Side-chain substitutions in a minibinder for a vanilla pectinesterase inhibitor domain

The target was a pectinesterase inhibitor domain-containing protein from Vanilla planifolia.

Target sequence: MALSPNADPSGASKNDSTEFISSRCSRTTYPVLCRTSLSAYASQMQSSPAKLAQVAVVLSHAHAESAFSLVTSMAKSGTPNRDEAAVLADCGMMMGDAVKQLQRSRYAMGAVLARGLNAKASMENAQTWVSSGLTDESMCASGLARVDLGGKRDVVRGRVVMAARLTSNALSLIGRLASSMEISP

Starting binder sequence: MTKREVRRILKLAEKLMDAIDAGHFKIMRKLAANGGDELADRLYDFFDTLYISARRDYFAVKRFLKKRLE

Folding the sequences together gives this model.
């Protein structure tokens, strides 16, 4: 274990963890977002690609929950006209499903980390559920682009797009992990 | 239809969509591995469009049936 005056007793230098995250993030669709969002968790990853991917899914799930809450709140506000209310209702169902799919992926990644007998199946499931969650978020974002929401479209849609970008990065990190484990059906 | 029957249809629809999600991901991964091939690229566009339509219709049916349970 390497020792550093400014590091945990774990012995891993922060430079090693930072370089690990930066290298893994370089091939994601949003590499700056990937680095900034994951760097706060560097000590928890211990340079493990599987732990990195799991944290990415946890973050995408948390942001999907935040976007789902905001969309639901907007739907209840009573301000949207009939067409805008329909878009928000559809988006609420889509984001609710995205939260569910990303939660499923979180649990599947937990099974991968536990190295159970079904790790290959769990990895395939995690990929499927992150991908379907991303589709839901993208469909919601597309729908929100067509409405003004009393001038609040950019705030609401921005929250959904942030969740989608984190989910896209998570999908990329899971895909790279699966390829390195030769879990490619 | 009774509310019990509606709930059963919703559960079956969710299982069907779960299977479509899994199949779609496997197809798209195989097609993406052949990016640049004309047939693979055309099929990629076809299955992407088909999947988005299927999910959109799934949410529309789900919304309709859930309203009946209220």
């Amino acid at each position: 274990m390497a020792l550093s005056p400014n590091a945990d007793p774990s012995g891993a230098s922060k430079n090693d963890s930072t370089e690990f995250i930066s290298s893994r993030c370089s091939r994601t669709t949003y590499p700056v977002l990937c680095r900034t969002s994951l760097s706060a968790y560097a000590s928890q990853m211990q340079s493990s690609p599987a732990k990195l991917a799991q944290v990415a899914v946890v973050l995408s799930h948390a942001h999907a929950e935040s976007a789902f809450s905001l969309v639901t709140s907007m739907a209840k506000s009573g301000t949207p006209n009939r067409d805008e209310a329909a878009v928000l209702a559809d988006c609420g169902m889509m984001m609710g499903d995205a939260v569910k799919q990303l939660q499923r992926s979180r649990y599947a990644m937990g099974a991968v980390l536990a190295r159970g007998l079904n790790a290959k199946a769990s990895m395939e499931n995690a990929q499927t559920w992150v991908s379907s969650g991303l589709t839901d978020e993208s469909m919601c974002a597309s729908g929100l682009a067509r409405v003004d929401l009393g001038g609040k479209r950019d705030v609401v849609r921005g929250r959904v797009v942030m969740a989608a970008r984190l989910t896209s990065n998570a999908l990329s990190l899971i895909g790279r992990l699966a390829s390195s484990m030769e879990i490619s059906p | 239809m009774t509310k019990r029957e509606v709930r059963r249809i919703l559960k079956l629809a969710e299982k069907l969509m779960d299977a479509i999600d899994a199949g779609h991901f496997k197809i798209m991964r195989k097609l993406a591995a052949n990016g640049g091939d004309e047939l693979a690229d055309r099929l990629y566009d076809f299955f992407d469009t088909l999947y988005i339509s299927a999910r959109r219709d799934y949410f529309a049916v789900k919304r309709f049936l859930k309203k009946r349970l209220e």

All structures and binding effects described here were predicted by computation, not measured in a laboratory.

The first step, D18S/R29V/K62A, was predicted to bind much more weakly than the starting design, which remained the running best. On the binder's first helix, D18 had formed a salt bridge with target R104 that the neutral serine could not keep, and V29 lost the arginine's faint contact with target Q127. On the second helix, A62 only grazed target M93, against which the lysine had rested. Binder D21 also lost its hydrogen bond to target Q101. The broken salt bridge was a plausible cause, though it was not tested alone.

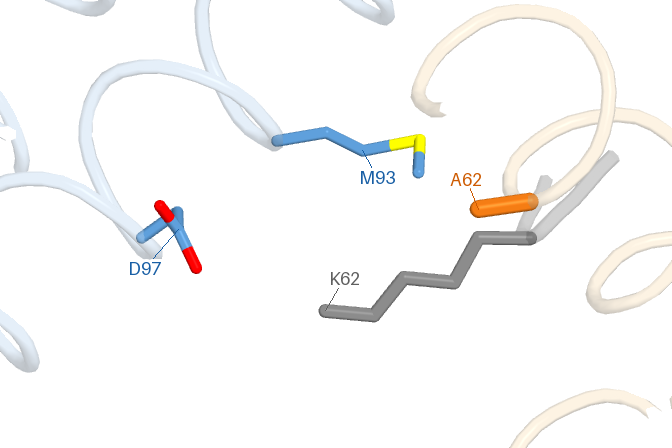
K62A near target M93 and D97, with the old side chain in gray, the new one in orange and target residues in blue. Only one of the repeated predictions is pictured each time, with dashes for its possible hydrogen bonds; the text goes by what most predictions agree on, which may be fewer bonds.

With F25Y/R29K/F59E, the second step, predicted binding was far weaker, and the binder could not be placed reliably on the target. Binder F25 had lain against target Q127, T128 and S131, and binder F59 against target M93, M94, D97 and D136. Glutamate at 59 may have been especially costly, bringing negative charge to a surface of methionines and aspartates.

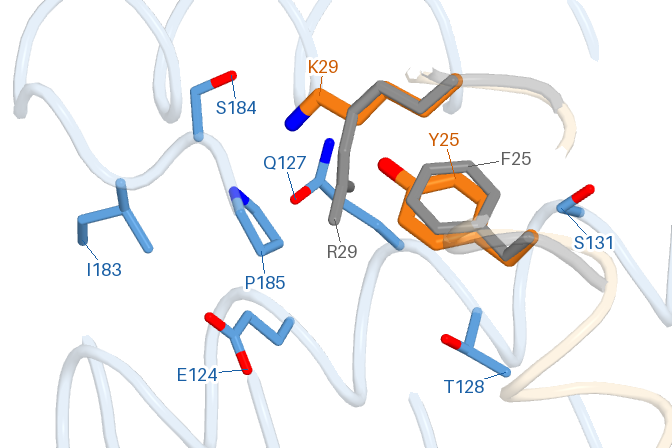
F25Y and R29K, laid onto the earlier design's pose, near target E124, Q127, T128 and S131.

The third step, Y51I/R63K, was predicted to bind more weakly. Binder K63 kept both the arginine's salt bridge to target D90 and its contact with target M93. The shorter I51, however, no longer reached target T135, where the tyrosine had rested, making position 51 the likelier source of the loss.

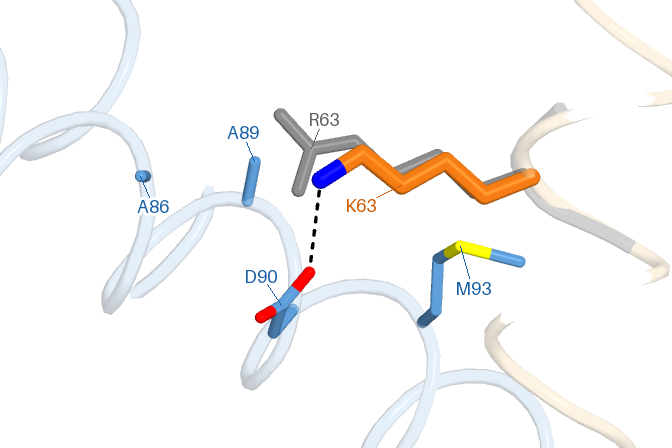
R63K beside target D90 and M93.

In the fourth step, M17K/A32R was predicted to bind more tightly and became the running best. Binder M17, on the first helix, had made no lasting contact, whereas lysine formed a salt bridge with target D97 and a hydrogen bond to target S132. Binder R55 also gained hydrogen bonds to S132, and binder D21 switched to that serine from target Q101. Position 32 stayed clear of the target, so the gain probably came from placing a long, positive side chain near an exposed carboxylate.

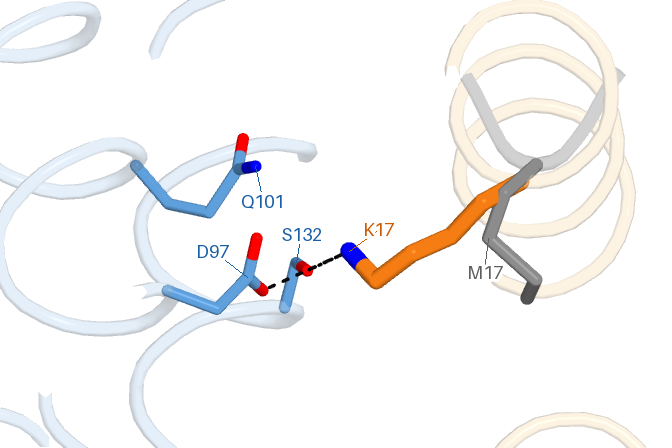
M17K among target D97, Q101 and S132.

Y51L/R55N/R63D, the fifth step, was predicted to bind much more weakly than the new running best and gave no dependable model of the complex. Besides removing the tyrosine that met target T135, it took away two arginines on the second helix: R55, paired with target D97 and D136, and R63, paired with target D90. Asparagine is shorter and neutral, and an aspartate at 63 would be expected to repel D90.

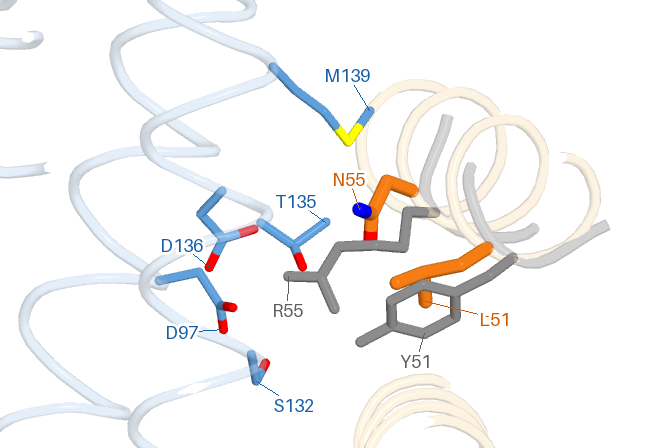
R55N and Y51L, laid onto the earlier design's pose, near target D97, S132, T135 and D136.

The sixth step, E14F/R55A/F59W, was also predicted to bind far more weakly, with its position on the target unresolved. Binder E14 had formed a salt bridge with target K100, which phenylalanine cannot do. Alanine removed the charge and hydrogen-bonding groups of R55, while tryptophan enlarged the ring beside target M93 and M94. Any of these substitutions could have contributed.

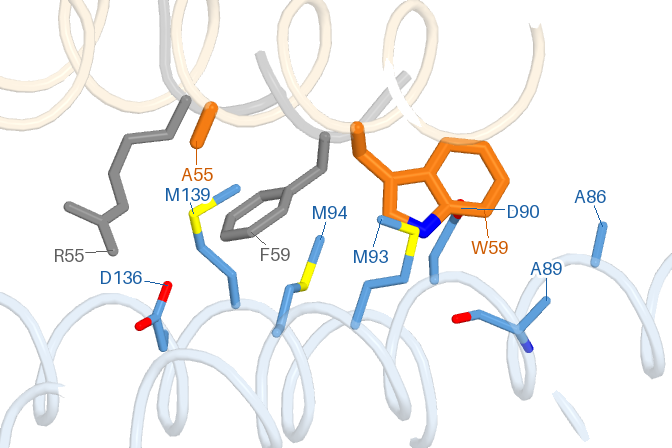
F59W and R55A, laid onto the earlier design's pose, near target M93, M94, D136 and M139.

For the seventh step, F25D/R29Q, the prediction was much weaker binding. Binder D25 made a hydrogen bond to target T128 but lost the ring's contacts with target Q127 and S131. Glutamine at 29 only brushed Q127, giving up a salt bridge that the arginine made with target E182 in the running best. A small polar group was apparently a poor trade for a broad ring, even on this polar patch.

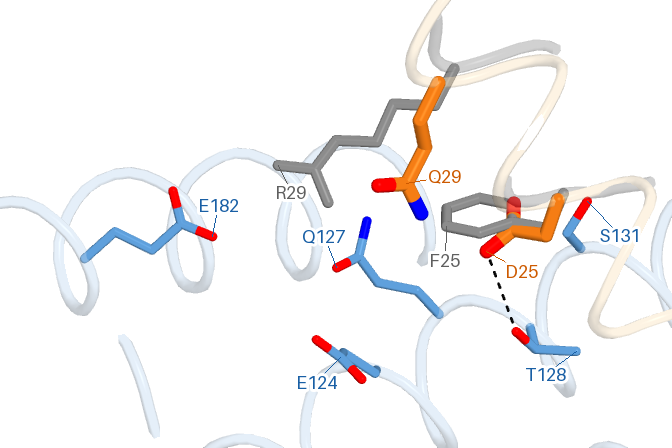
F25D and R29Q near target Q127, T128, S131 and E182.

D21M/F25V, in the eighth step, was predicted to bind much more weakly and yielded no trustworthy binding arrangement. Methionine could not be expected to keep the hydrogen bond from binder D21 to target S132, and valine offered much less surface than F25 had presented to target Q127, T128 and S131.

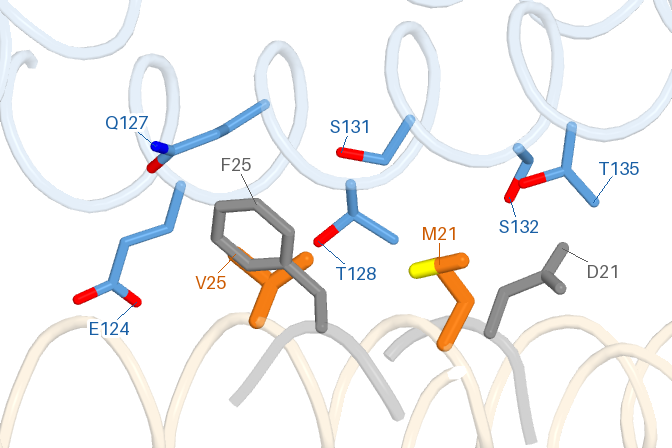
F25V and D21M near target Q127, T128, S131 and S132.

The ninth step, K26R/I52L/K62I, was predicted to bind more tightly and was carried forward as the running best. On the first helix, R26 formed a salt bridge with target E124, which the lysine had not engaged. Nearby, binder R29 now paired with E124, lay against target Q127 and hydrogen-bonded to target T128, while binder F25 shifted from Q127 to target S132. The second helix lost contacts: L52 no longer met target M139 and only grazed T135, I62 scarcely reached target M93, and R55 gave up its bridge to target D97. The arginines around E124 seemed the best explanation, although no substitution was isolated.

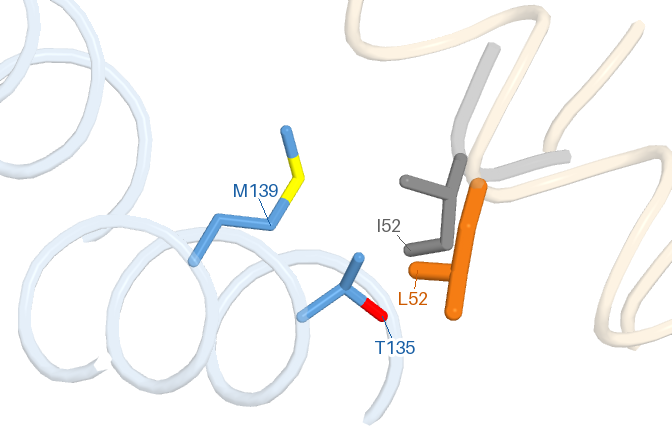
I52L beside target T135 and M139.

In the tenth step, D21M/F25V/L52I was predicted to bind far more weakly than this running best. Binder M21 lay against target T128, S131 and S132 but lacked the aspartate's hydrogen bond, and V25 made only glancing contacts. Position 52 remained marginal. Binder K17 and R29 lost their hydrogen bonds to target S132 and T128, and binder E14 came close to the like-charged target D97. Nonpolar contact apparently could not replace the polar network.

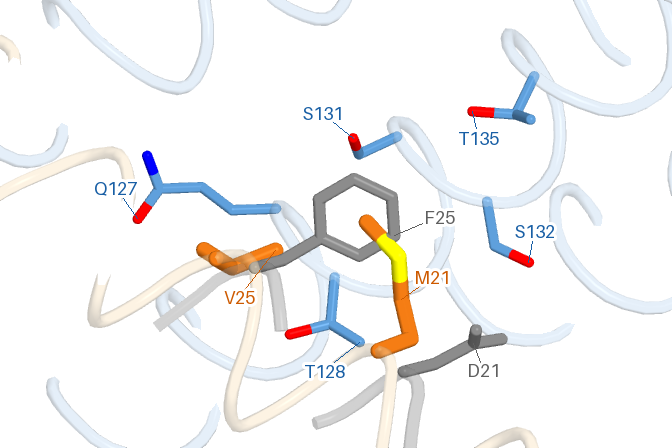
F25V and D21M near target T128, S131 and S132.

Weaker binding was predicted for the eleventh step, R29Q/Y51A. Binder Q29 kept only a light contact with target Q127, losing the arginine's bonds to target E124 and T128. A51 fell short of target T135, as isoleucine had, consistent with a need for a large side chain there.

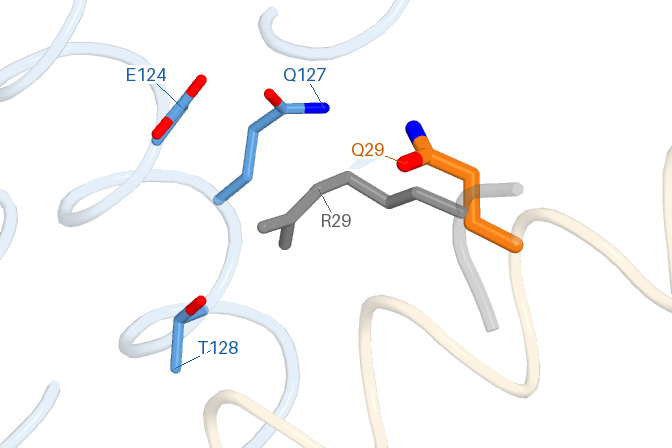
R29Q near target E124, Q127 and T128.

A22R/R56L, the twelfth step, was predicted to bind much more weakly, and no convincing complex emerged. Binder A22 had sat just within reach of target T128, so arginine may have been too bulky for the space. Leucine replaced the long side chain of binder R56, which had rested on target M139. The contacts did not show which mattered more.

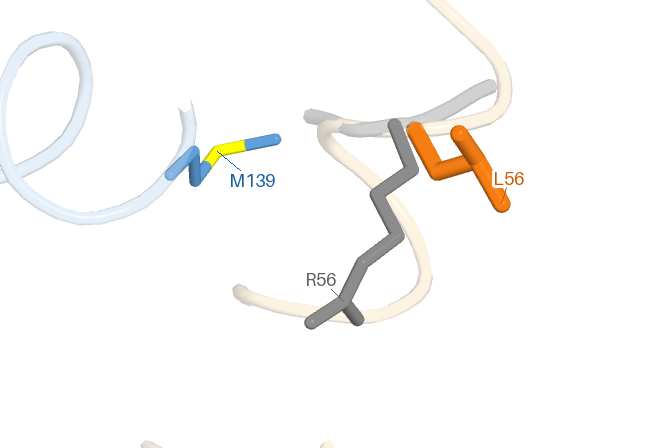
R56L, laid onto the earlier design's pose, beside target M139.

The thirteenth step, R29N/R55H, was predicted to bind more weakly. Binder N29 lost touch with the target. H55 still lay against target T135 and M139, but it made a hydrogen bond to target D136 in place of the salt bridge and no longer bonded to target S132. Histidine, shorter and mostly neutral, seemed to do only part of the arginine's job.

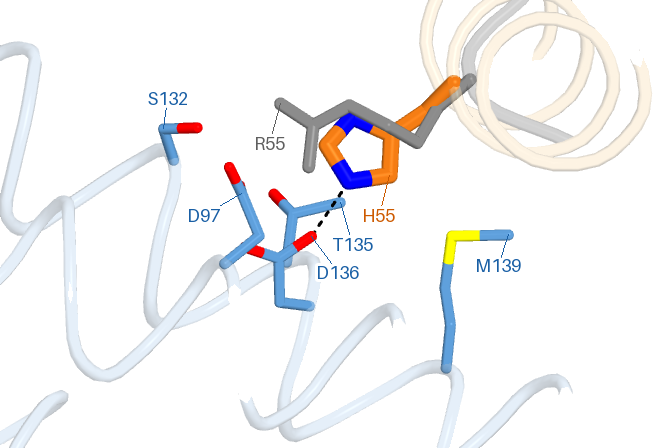
R55H among target S132, T135, D136 and M139.

Much weaker binding was predicted for D21M/L52I in the fourteenth step, and the binder's placement was uncertain. Here F25 was intact, so its removal was not needed for a large loss. Because isoleucine at 52 had been tolerated in earlier running bests, suspicion fell on D21M and the removal of the group that hydrogen-bonded to target S132.

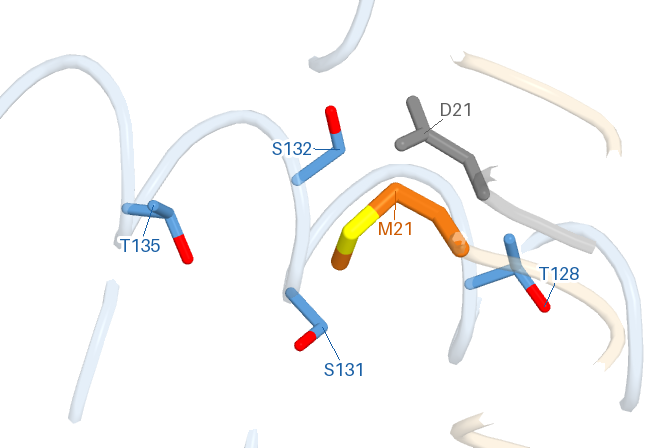
D21M near target T128, S131, S132 and T135.

The fifteenth step, R29K/K30L/F59Y, was predicted to bind about as tightly as the running best, which was retained. Binder K29 lost the arginine's contacts with target E124, Q127 and T128, and position 30 stayed off the interface. Y59 kept the ring against target M93 and M94 while adding hydrogen bonds to target D97 and D136. Gain and loss may have cancelled, or neither may have mattered much.

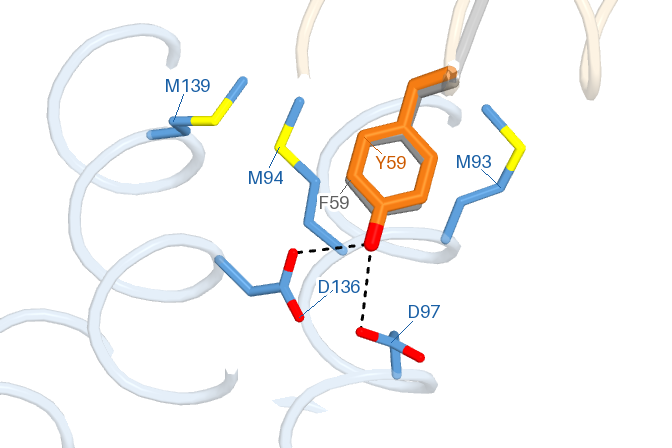
F59Y among target M93, M94, D97 and D136.

The best design overall came from the ninth step. It carried M17K/K26R/A32R/I52L/K62I and was predicted to bind more tightly than the starting design, with a confidently modelled interface.

Final binder sequence: MTKREVRRILKLAEKLKDAIDAGHFRIMRKLRANGGDELADRLYDFFDTLYLSARRDYFAVIRFLKKRLE

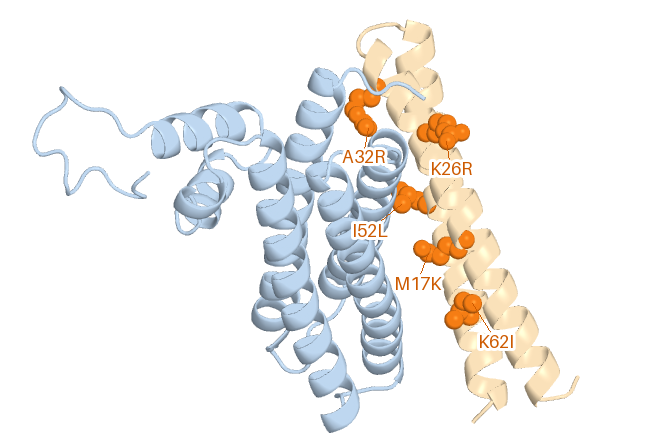
The whole final complex, with the target in pale blue, the binder in pale orange and side chains that differ from the start as orange spheres.

The predictions favored long, positive binder side chains facing the target's carboxylates: K17 at D97, R26 and perhaps R29 at E124, R55 at D136, and arginine or possibly lysine at 63 for D90. They also favored keeping binder D18 opposite target R104 and binder D21 bonded to target S132. Large side chains supplied the packing, with binder F25 on target T128, S131 and S132, Y51 on T135, R56 on M139, and phenylalanine or tyrosine at 59 on M93 and M94.

Designs fared worse in the predictions when they shrank binder positions 25, 51 or 55, put methionine at 21 or arginine at 22, or introduced acids at 59 or 63. Since substitutions always came in groups, these preferences remained inferences about the individual positions.